# Editing a nanobody against a hemerythrin-like protein

The target is a hemerythrin-like domain-containing protein from Enterobacteriaceae.

Target sequence: MREYRQAKEKLDSLIFAIWLNNSLNNNVCDYSVIREEMNDIIVPYVYRKELDDVIAAVNLMISSEPTVRQEHNEILFKRLLDLYARLAGHLAVENYLLAKIY

Starting nanobody, numbered sequentially along the chain: QVQLVESGGGSVQAGGSLRLSCAASGSTFSINLMGWFRQAPGKEREGVAALKTGTGSTYYADSVKGRFTVSLDNAKNTVYLQMNSLKPEDTALYYCAALEFYRDSSGKLVQNNYWGQGTQVTVSA

All structures and binding effects here are computed rather than measured, so they may be mistaken.

## Step 1

The starting nanobody is the first template, and it takes two CDR3 edits: Leu99 to Lys and Asn113 to Arg. Leu99 rests against the target's Trp19 and Phe77, while Asn113 hydrogen-bonds to Trp19.

The pair is predicted to impair binding severely and is dropped. No reliable pose emerges. Bringing positive charges up to an aromatic patch may be costly, though either edit could be responsible.

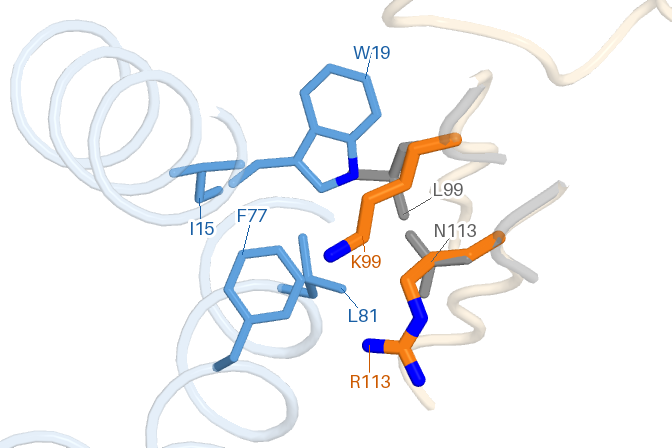
Leu99 to Lys and Asn113 to Arg, overlaid on the template's pose, with old side chains in gray, new ones in orange, and target Ile15, Trp19, Phe77 and Leu81 in blue. Dashes in these pictures mark polar contacts in a single prediction; the description keeps to bonds found in a majority of the models.

## Step 2

Again in CDR3, the edits are Ala97 to Arg and Leu109 to Ile. Ala97 touches the target's Trp19, and Leu109 lies against its Lys78, Leu81 and Asp82.

This variant outperforms in silico and becomes the template. Arg97 still meets Trp19, and Ile109 keeps Leu81 and Asp82 but leaves Lys78. The binder's Arg103 also stops pressing on target Arg86. Easing that like-charge encounter might help, but the contacts give no clear explanation or credit to either edit.

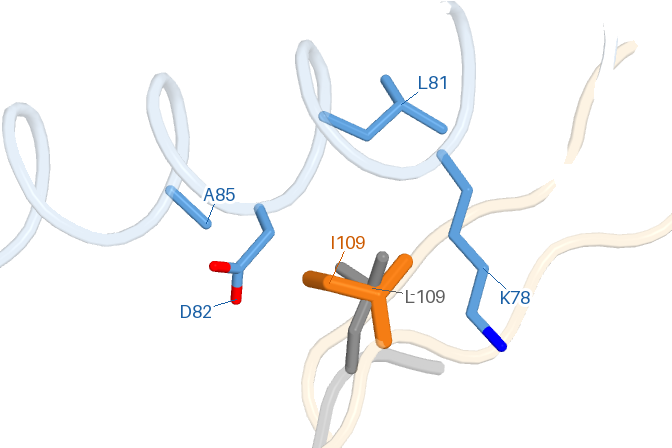
Leu109 to Ile, with target Lys78, Leu81, Asp82 and Ala85.

## Step 3

The edit is Phe101 to Gln, replacing a CDR3 ring that sits against the target's Leu81 and Tyr84.

The modelled interaction gets much weaker, so the template stands. The variant cannot be placed with confidence. In this particular background, a polar amide apparently fails to make up for the ring's packing.

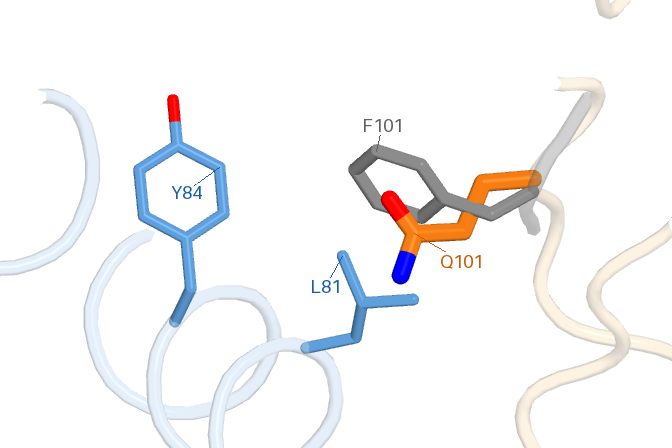
Phe101 to Gln, overlaid on the template's pose beside target Leu81 and Tyr84.

## Step 4

Ala98 to Arg is paired with Phe101 to Asn, both in CDR3. Ala98 only grazes the target's Trp19, while Phe101 covers its Leu81 and Tyr84.

The combination is computed to be strongly unfavorable and is discarded. There is no dependable pose to inspect. Losing the ring could be enough, as in step 3, but a long arginine may also fit poorly where alanine was.

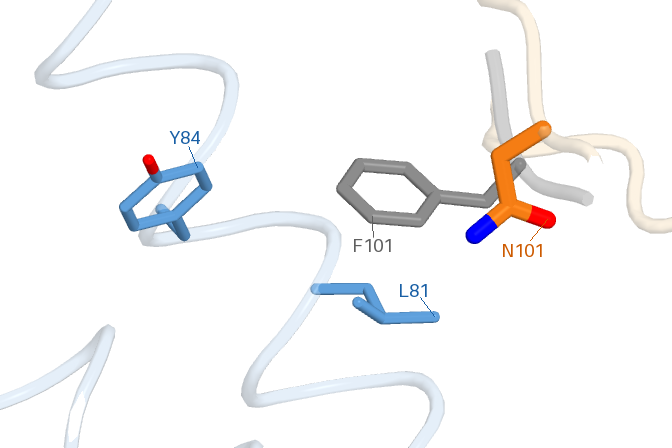
Phe101 to Asn, superimposed on the template's pose with target Leu81 and Tyr84.

## Step 5

Next comes Asn113 to Met alone, at the CDR3 residue that hydrogen-bonds to the target's Trp19.

It underperforms badly in silico, and Asn113 stays. The binding geometry becomes uncertain. Methionine is longer and a poor hydrogen-bonding partner, so either its bulk or the missing amide could be the trouble in this template.

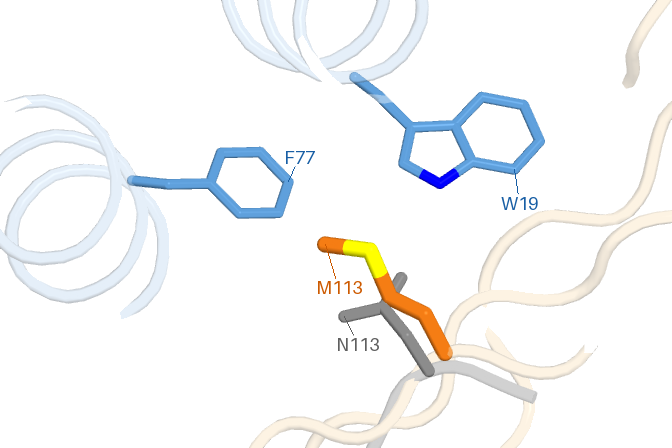
Asn113 to Met, near target Trp19 and Phe77.

## Step 6

This step combines Lys52 to His in CDR2 with Phe101 to Asn. Lys52 lies against the target's Asp12 and Phe16, forming a salt bridge with Asp12 and a hydrogen bond with Tyr84. Phe101 contacts target Leu81 and Tyr84.

Together they are predicted to impair binding heavily, and neither is kept. No convincing pose results. Histidine is shorter than lysine and usually neutral, so it may give up the salt bridge with little in return. Asn101 also appears in step 4, however, and could account for both results.

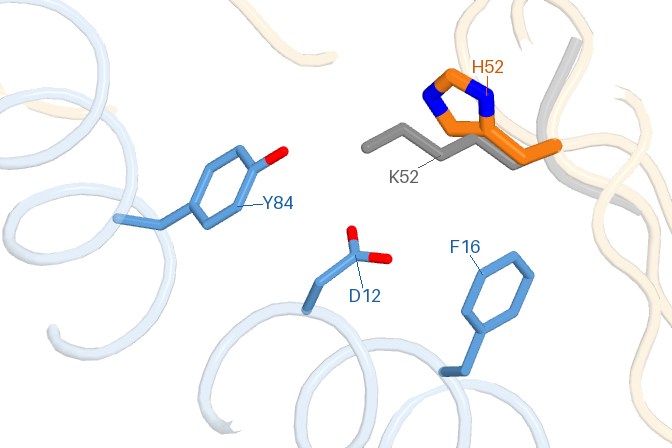
Lys52 to His, laid onto the template's pose with target Asp12, Phe16 and Tyr84.

## Step 7

In CDR1, the edit is Leu33 to Ile. The leucine nestles against the target's Phe16 and Trp19.

The modelled interaction gets stronger, making this the new template. Ile33 touches the same residues, so contacts alone do not explain the gain. Isoleucine branches closer to the backbone, which may give a better fit or steady the local strand.

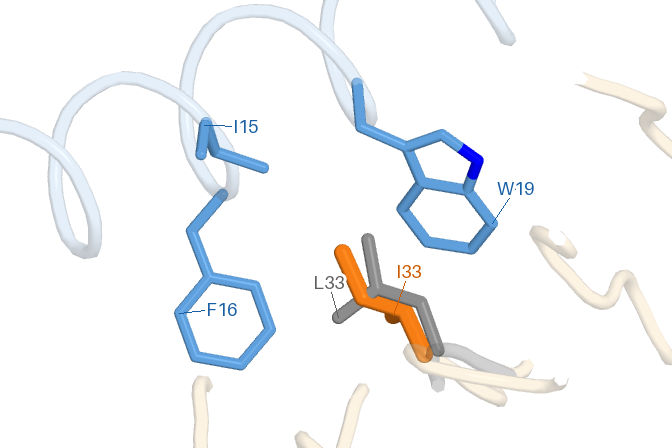
Leu33 to Ile, with target Ile15, Phe16 and Trp19.

## Step 8

Two aromatics are exchanged: Tyr59 to Trp in CDR2 and Phe101 to Tyr in CDR3. In the current template, Tyr59 touches the target's Leu20 and Phe101 its Leu81.

Predicted binding is essentially unchanged, and the template is retained. Trp59 adds contact with Phe16, and Tyr101 with Tyr84. The larger side chains seem to be accommodated, but touching more of the target brings no net benefit here.

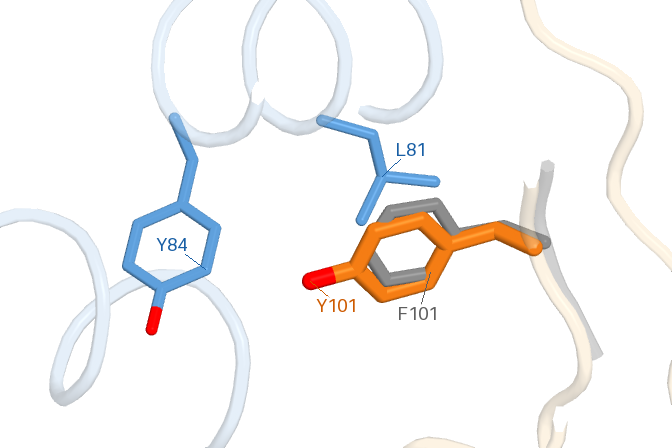
Phe101 to Tyr, beside target Leu81 and Tyr84.

## Step 9

Lys52 to Leu is combined with Phe101 to Gln. Lys52 contacts the target's Phe16 and forms a salt bridge with its Asp12, while Phe101 leans on target Leu81.

The pair is computed to be favorable and is carried into the template. Leu52 gives up the salt bridge but fits among Asp12, Ile15, Phe16 and Tyr84. Gln101 lies along Lys78 and Leu81 and hydrogen-bonds to the Lys78 backbone.

The rest of the binder adjusts too. Thr55 now packs against and hydrogen-bonds to target Tyr84, and framework Arg45 reaches target Leu24. Meanwhile, binder Ile33, Ile109 and Gln111 lose touch with target Phe16, Leu81 and Phe77, respectively.

The same Gln101 fares poorly in step 3, so its effect depends on context. Plausibly, leucine suits the largely nonpolar patch beside Asp12 and favors an arrangement in which glutamine finds a partner.

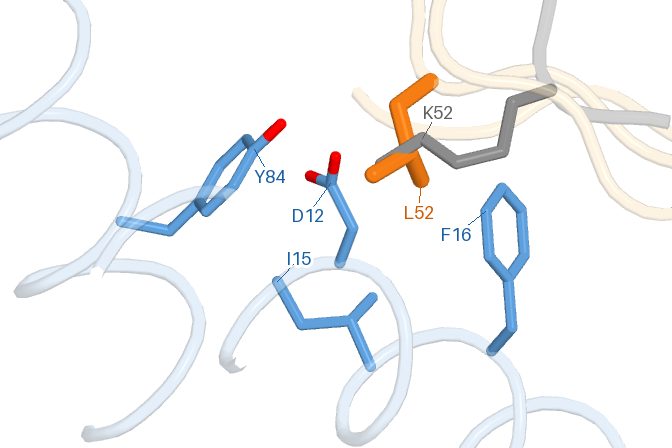
Lys52 to Leu, among target Asp12, Ile15, Phe16 and Tyr84.

## Step 10

The edits are Gly35 to Asn in CDR1 and Leu51 to Val in CDR2. Gly35 just brushes the target's Trp19, and Leu51 has only marginal contact with its Phe16.

This variant falls far short of the template in silico and is set aside. Its pose is unresolved. A side chain at 35 may crowd Trp19, or the smaller valine may disturb the nanobody's own packing.

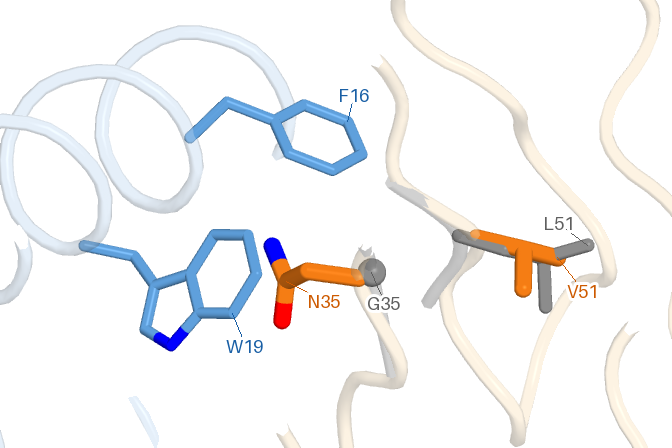
Gly35 to Asn and Leu51 to Val, overlaid on the template's pose near target Phe16 and Trp19.

## Step 11

Two positions return to their starting residues: Arg97 to Ala and Gln101 to Phe. Arg97 now contacts the target's Trp19 and Ser23, hydrogen-bonding to the serine. Gln101 touches target Lys78 and Leu81 and bonds to the Lys78 backbone.

The modelled interaction gets weaker, so the template holds. Ala97 keeps only Trp19, and Phe101 settles on Leu81 and Tyr84. Binder Leu52 and Thr55 both lose Tyr84, suggesting that the ring competes with CDR2 for it. Binder Ile109 and Gln111 regain Leu81 and Phe77, and Arg103 bonds to the Asp82 backbone, but these apparently do not compensate.

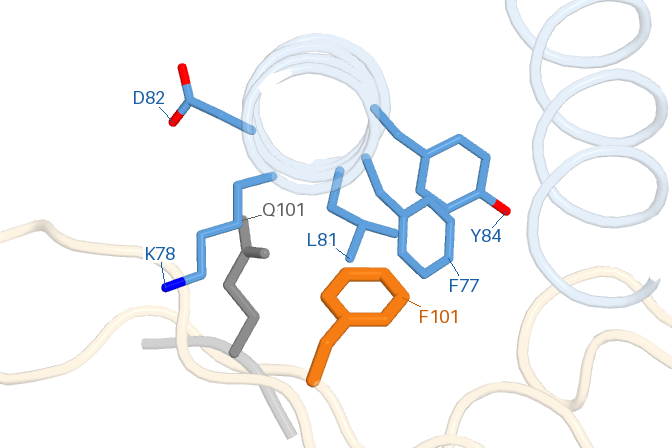
Gln101 to Phe, with target Phe77, Lys78, Leu81, Asp82 and Tyr84.

## Step 12

Here the edit is Ile33 to Phe, at a CDR1 position that rests on the target's Trp19.

It is computed to be highly unfavorable, and isoleucine remains. No trustworthy pose is found. A rigid ring is probably too bulky for a space that accepts leucine and isoleucine.

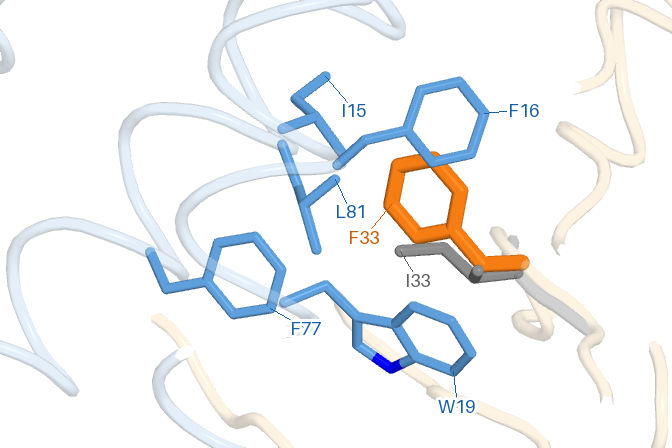
Ile33 to Phe, laid onto the template's pose amid target Ile15, Phe16, Trp19, Phe77 and Leu81.

## Step 13

Arg97 to Ala is now tried alone. The arginine lies against the target's Trp19 and Ser23 and hydrogen-bonds to Ser23.

The edit is computed to be about neutral, and the template keeps Arg97. Alanine retains Trp19 but loses Ser23, while binder Gln111 picks up target Phe77. The Ser23 bond thus seems dispensable, which points to Gln101 to Phe as the main cost in step 11.

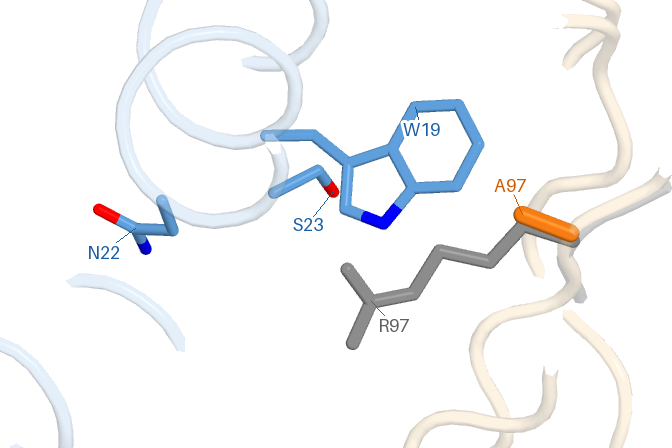
Arg97 to Ala, near target Trp19, Asn22 and Ser23.

## Step 14

Both edits fall in CDR1: Ile33 to Val and Gly35 to Arg. Ile33 sits against the target's Trp19, which Gly35 touches only lightly.

Binding is predicted to be greatly impaired, and the pair is dropped. The variant has no well-defined pose. Arginine may overfill the space by Trp19, although valine's shorter reach could also contribute.

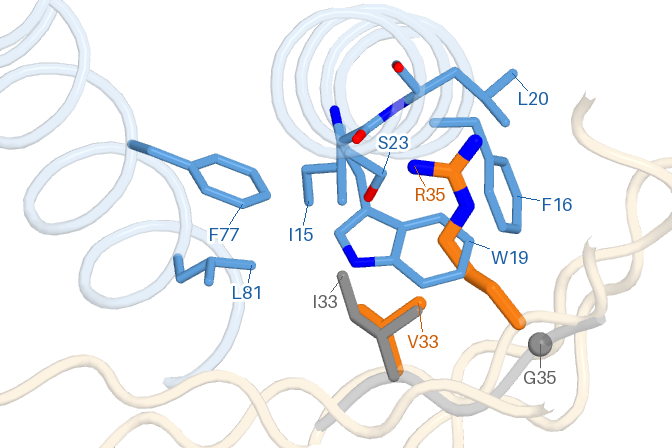
Ile33 to Val and Gly35 to Arg, overlaid on the template's pose with target residues including Phe16, Trp19 and Leu20.

## Step 15

CDR3 receives Leu99 to Ile and Arg103 to Gln. Leu99 contacts the target's Trp19, Phe77 and Leu81. Arg103 forms a salt bridge with target Asp82 but also sits near the positively charged Arg86.

The variant performs about level with the template in silico and is not adopted. Ile99 keeps Trp19 and Phe77, binder Ile33 takes over Leu81, and Gln103 makes no lasting contact. Position 99 remains hydrophobic, and at 103 the lost attraction may be offset by the lost repulsion.

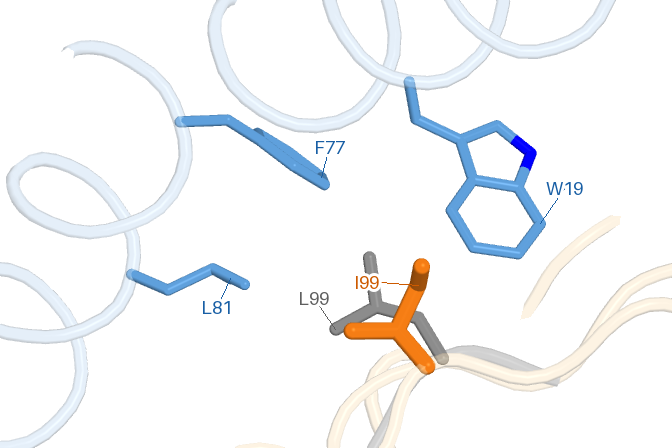
Leu99 to Ile, with target Trp19, Phe77 and Leu81.

## Step 16

Thr55 to Ser in CDR2 accompanies Arg97 to Trp in CDR3. Thr55 touches the target's Lys8 and Tyr84 and hydrogen-bonds to the tyrosine. Arg97 contacts target Trp19 and hydrogen-bonds to Ser23.

The modelled interaction gets far weaker, and neither edit goes forward. The pose is too uncertain to read. Since alanine is tolerated at 97, tryptophan's bulk is a likelier problem than arginine's absence. Serine also removes a methyl group near Tyr84, and the two effects cannot be separated.

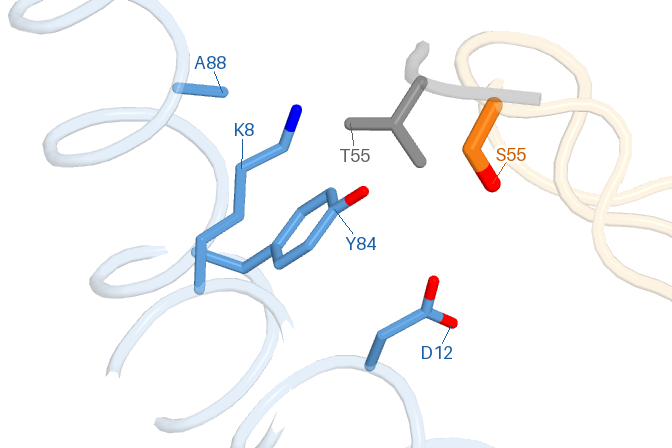
Thr55 to Ser, near target Lys8, Asp12, Tyr84 and Ala88.

## Step 17

Ile33 to Leu is paired with Gly35 to Asn. Both CDR1 residues face the target's Trp19, the isoleucine in firm contact and the glycine in slight contact.

This variant underperforms by a wide margin in silico and is discarded, again without a credible pose. Leu33 is compatible with the starting complex, whereas every variant that replaces Gly35 loses its pose. That casts suspicion on Asn35, although it is never tested alone.

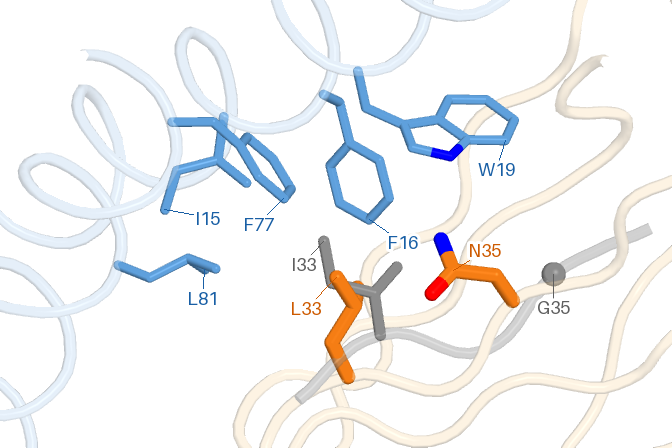
Ile33 to Leu and Gly35 to Asn, with target Ile15, Phe16, Trp19, Phe77 and Leu81.

## Step 18

The edits are Leu52 to Phe and Arg103 to Met. Leu52 sits among the target's Asp12, Ile15, Phe16 and Tyr84. Arg103 pairs with target Asp82, close to Arg86.

They are predicted to impair binding substantially, leaving the template as it is. Phe52 loses Phe16, and Met103 finds no stable partner. Binder Asn113 regains its hydrogen bond to Trp19, but Gln101 loses its bond to the Lys78 backbone and Ile109 leaves Asp82. Step 15 suggests that Arg103 is replaceable, so an oversized ring at 52 is the likelier cause, though not an isolated one.

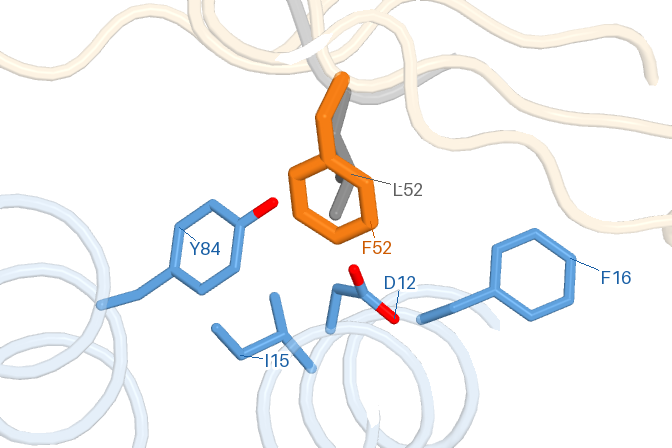
Leu52 to Phe, among target Asp12, Ile15, Phe16 and Tyr84.

## The resulting design

The best design overall is the template from step 9, which carries Leu33 to Ile, Lys52 to Leu, Ala97 to Arg, Phe101 to Gln and Leu109 to Ile. It far outperforms the starting nanobody in silico, with a confidently modelled interface.

Final sequence: QVQLVESGGGSVQAGGSLRLSCAASGSTFSINIMGWFRQAPGKEREGVAALLTGTGSTYYADSVKGRFTVSLDNAKNTVYLQMNSLKPEDTALYYCRALEQYRDSSGKIVQNNYWGQGTQVTVSA

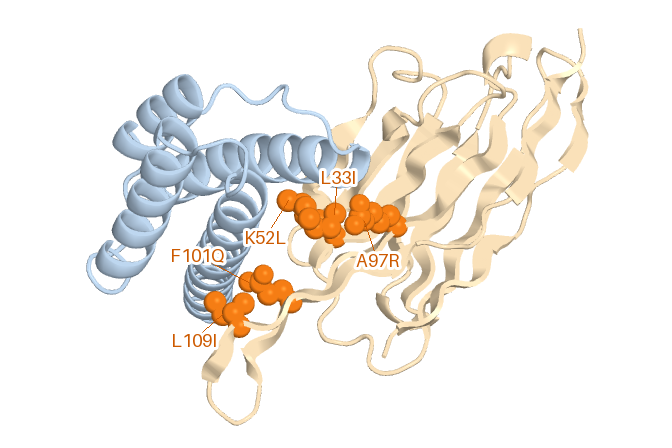
The whole final complex, with the target in pale blue, the binder in pale orange, and side chains that differ from the start as orange spheres.

## What this target wants from a binder

The predictions favor a close hydrophobic fit around the target's helical Phe16, Trp19 and Leu20, supplied by binder Ile33, Phe37, Ala50, Tyr59 and Leu99. Isoleucine does best among the residues tried at 33, and a branched aliphatic side chain suits 99. Position 97 accepts alanine or arginine. Keeping Gly35 and Asn113 looks prudent.

Toward target Tyr84 and Lys78, the models favor Leu52 together with Gln101. Leucine fills the nonpolar patch, Thr55 hydrogen-bonds to Tyr84, and glutamine engages the Lys78 backbone. The binder's salt bridges to target Asp12 and Asp82 both appear replaceable.

The predictions argue against phenylalanine at 33 and against an amide at 101 while lysine remains at 52. With less certainty, because these edits come in pairs, they also discourage large rings at 52 or 97, any side chain at 35, and positive charges at 99 and 113.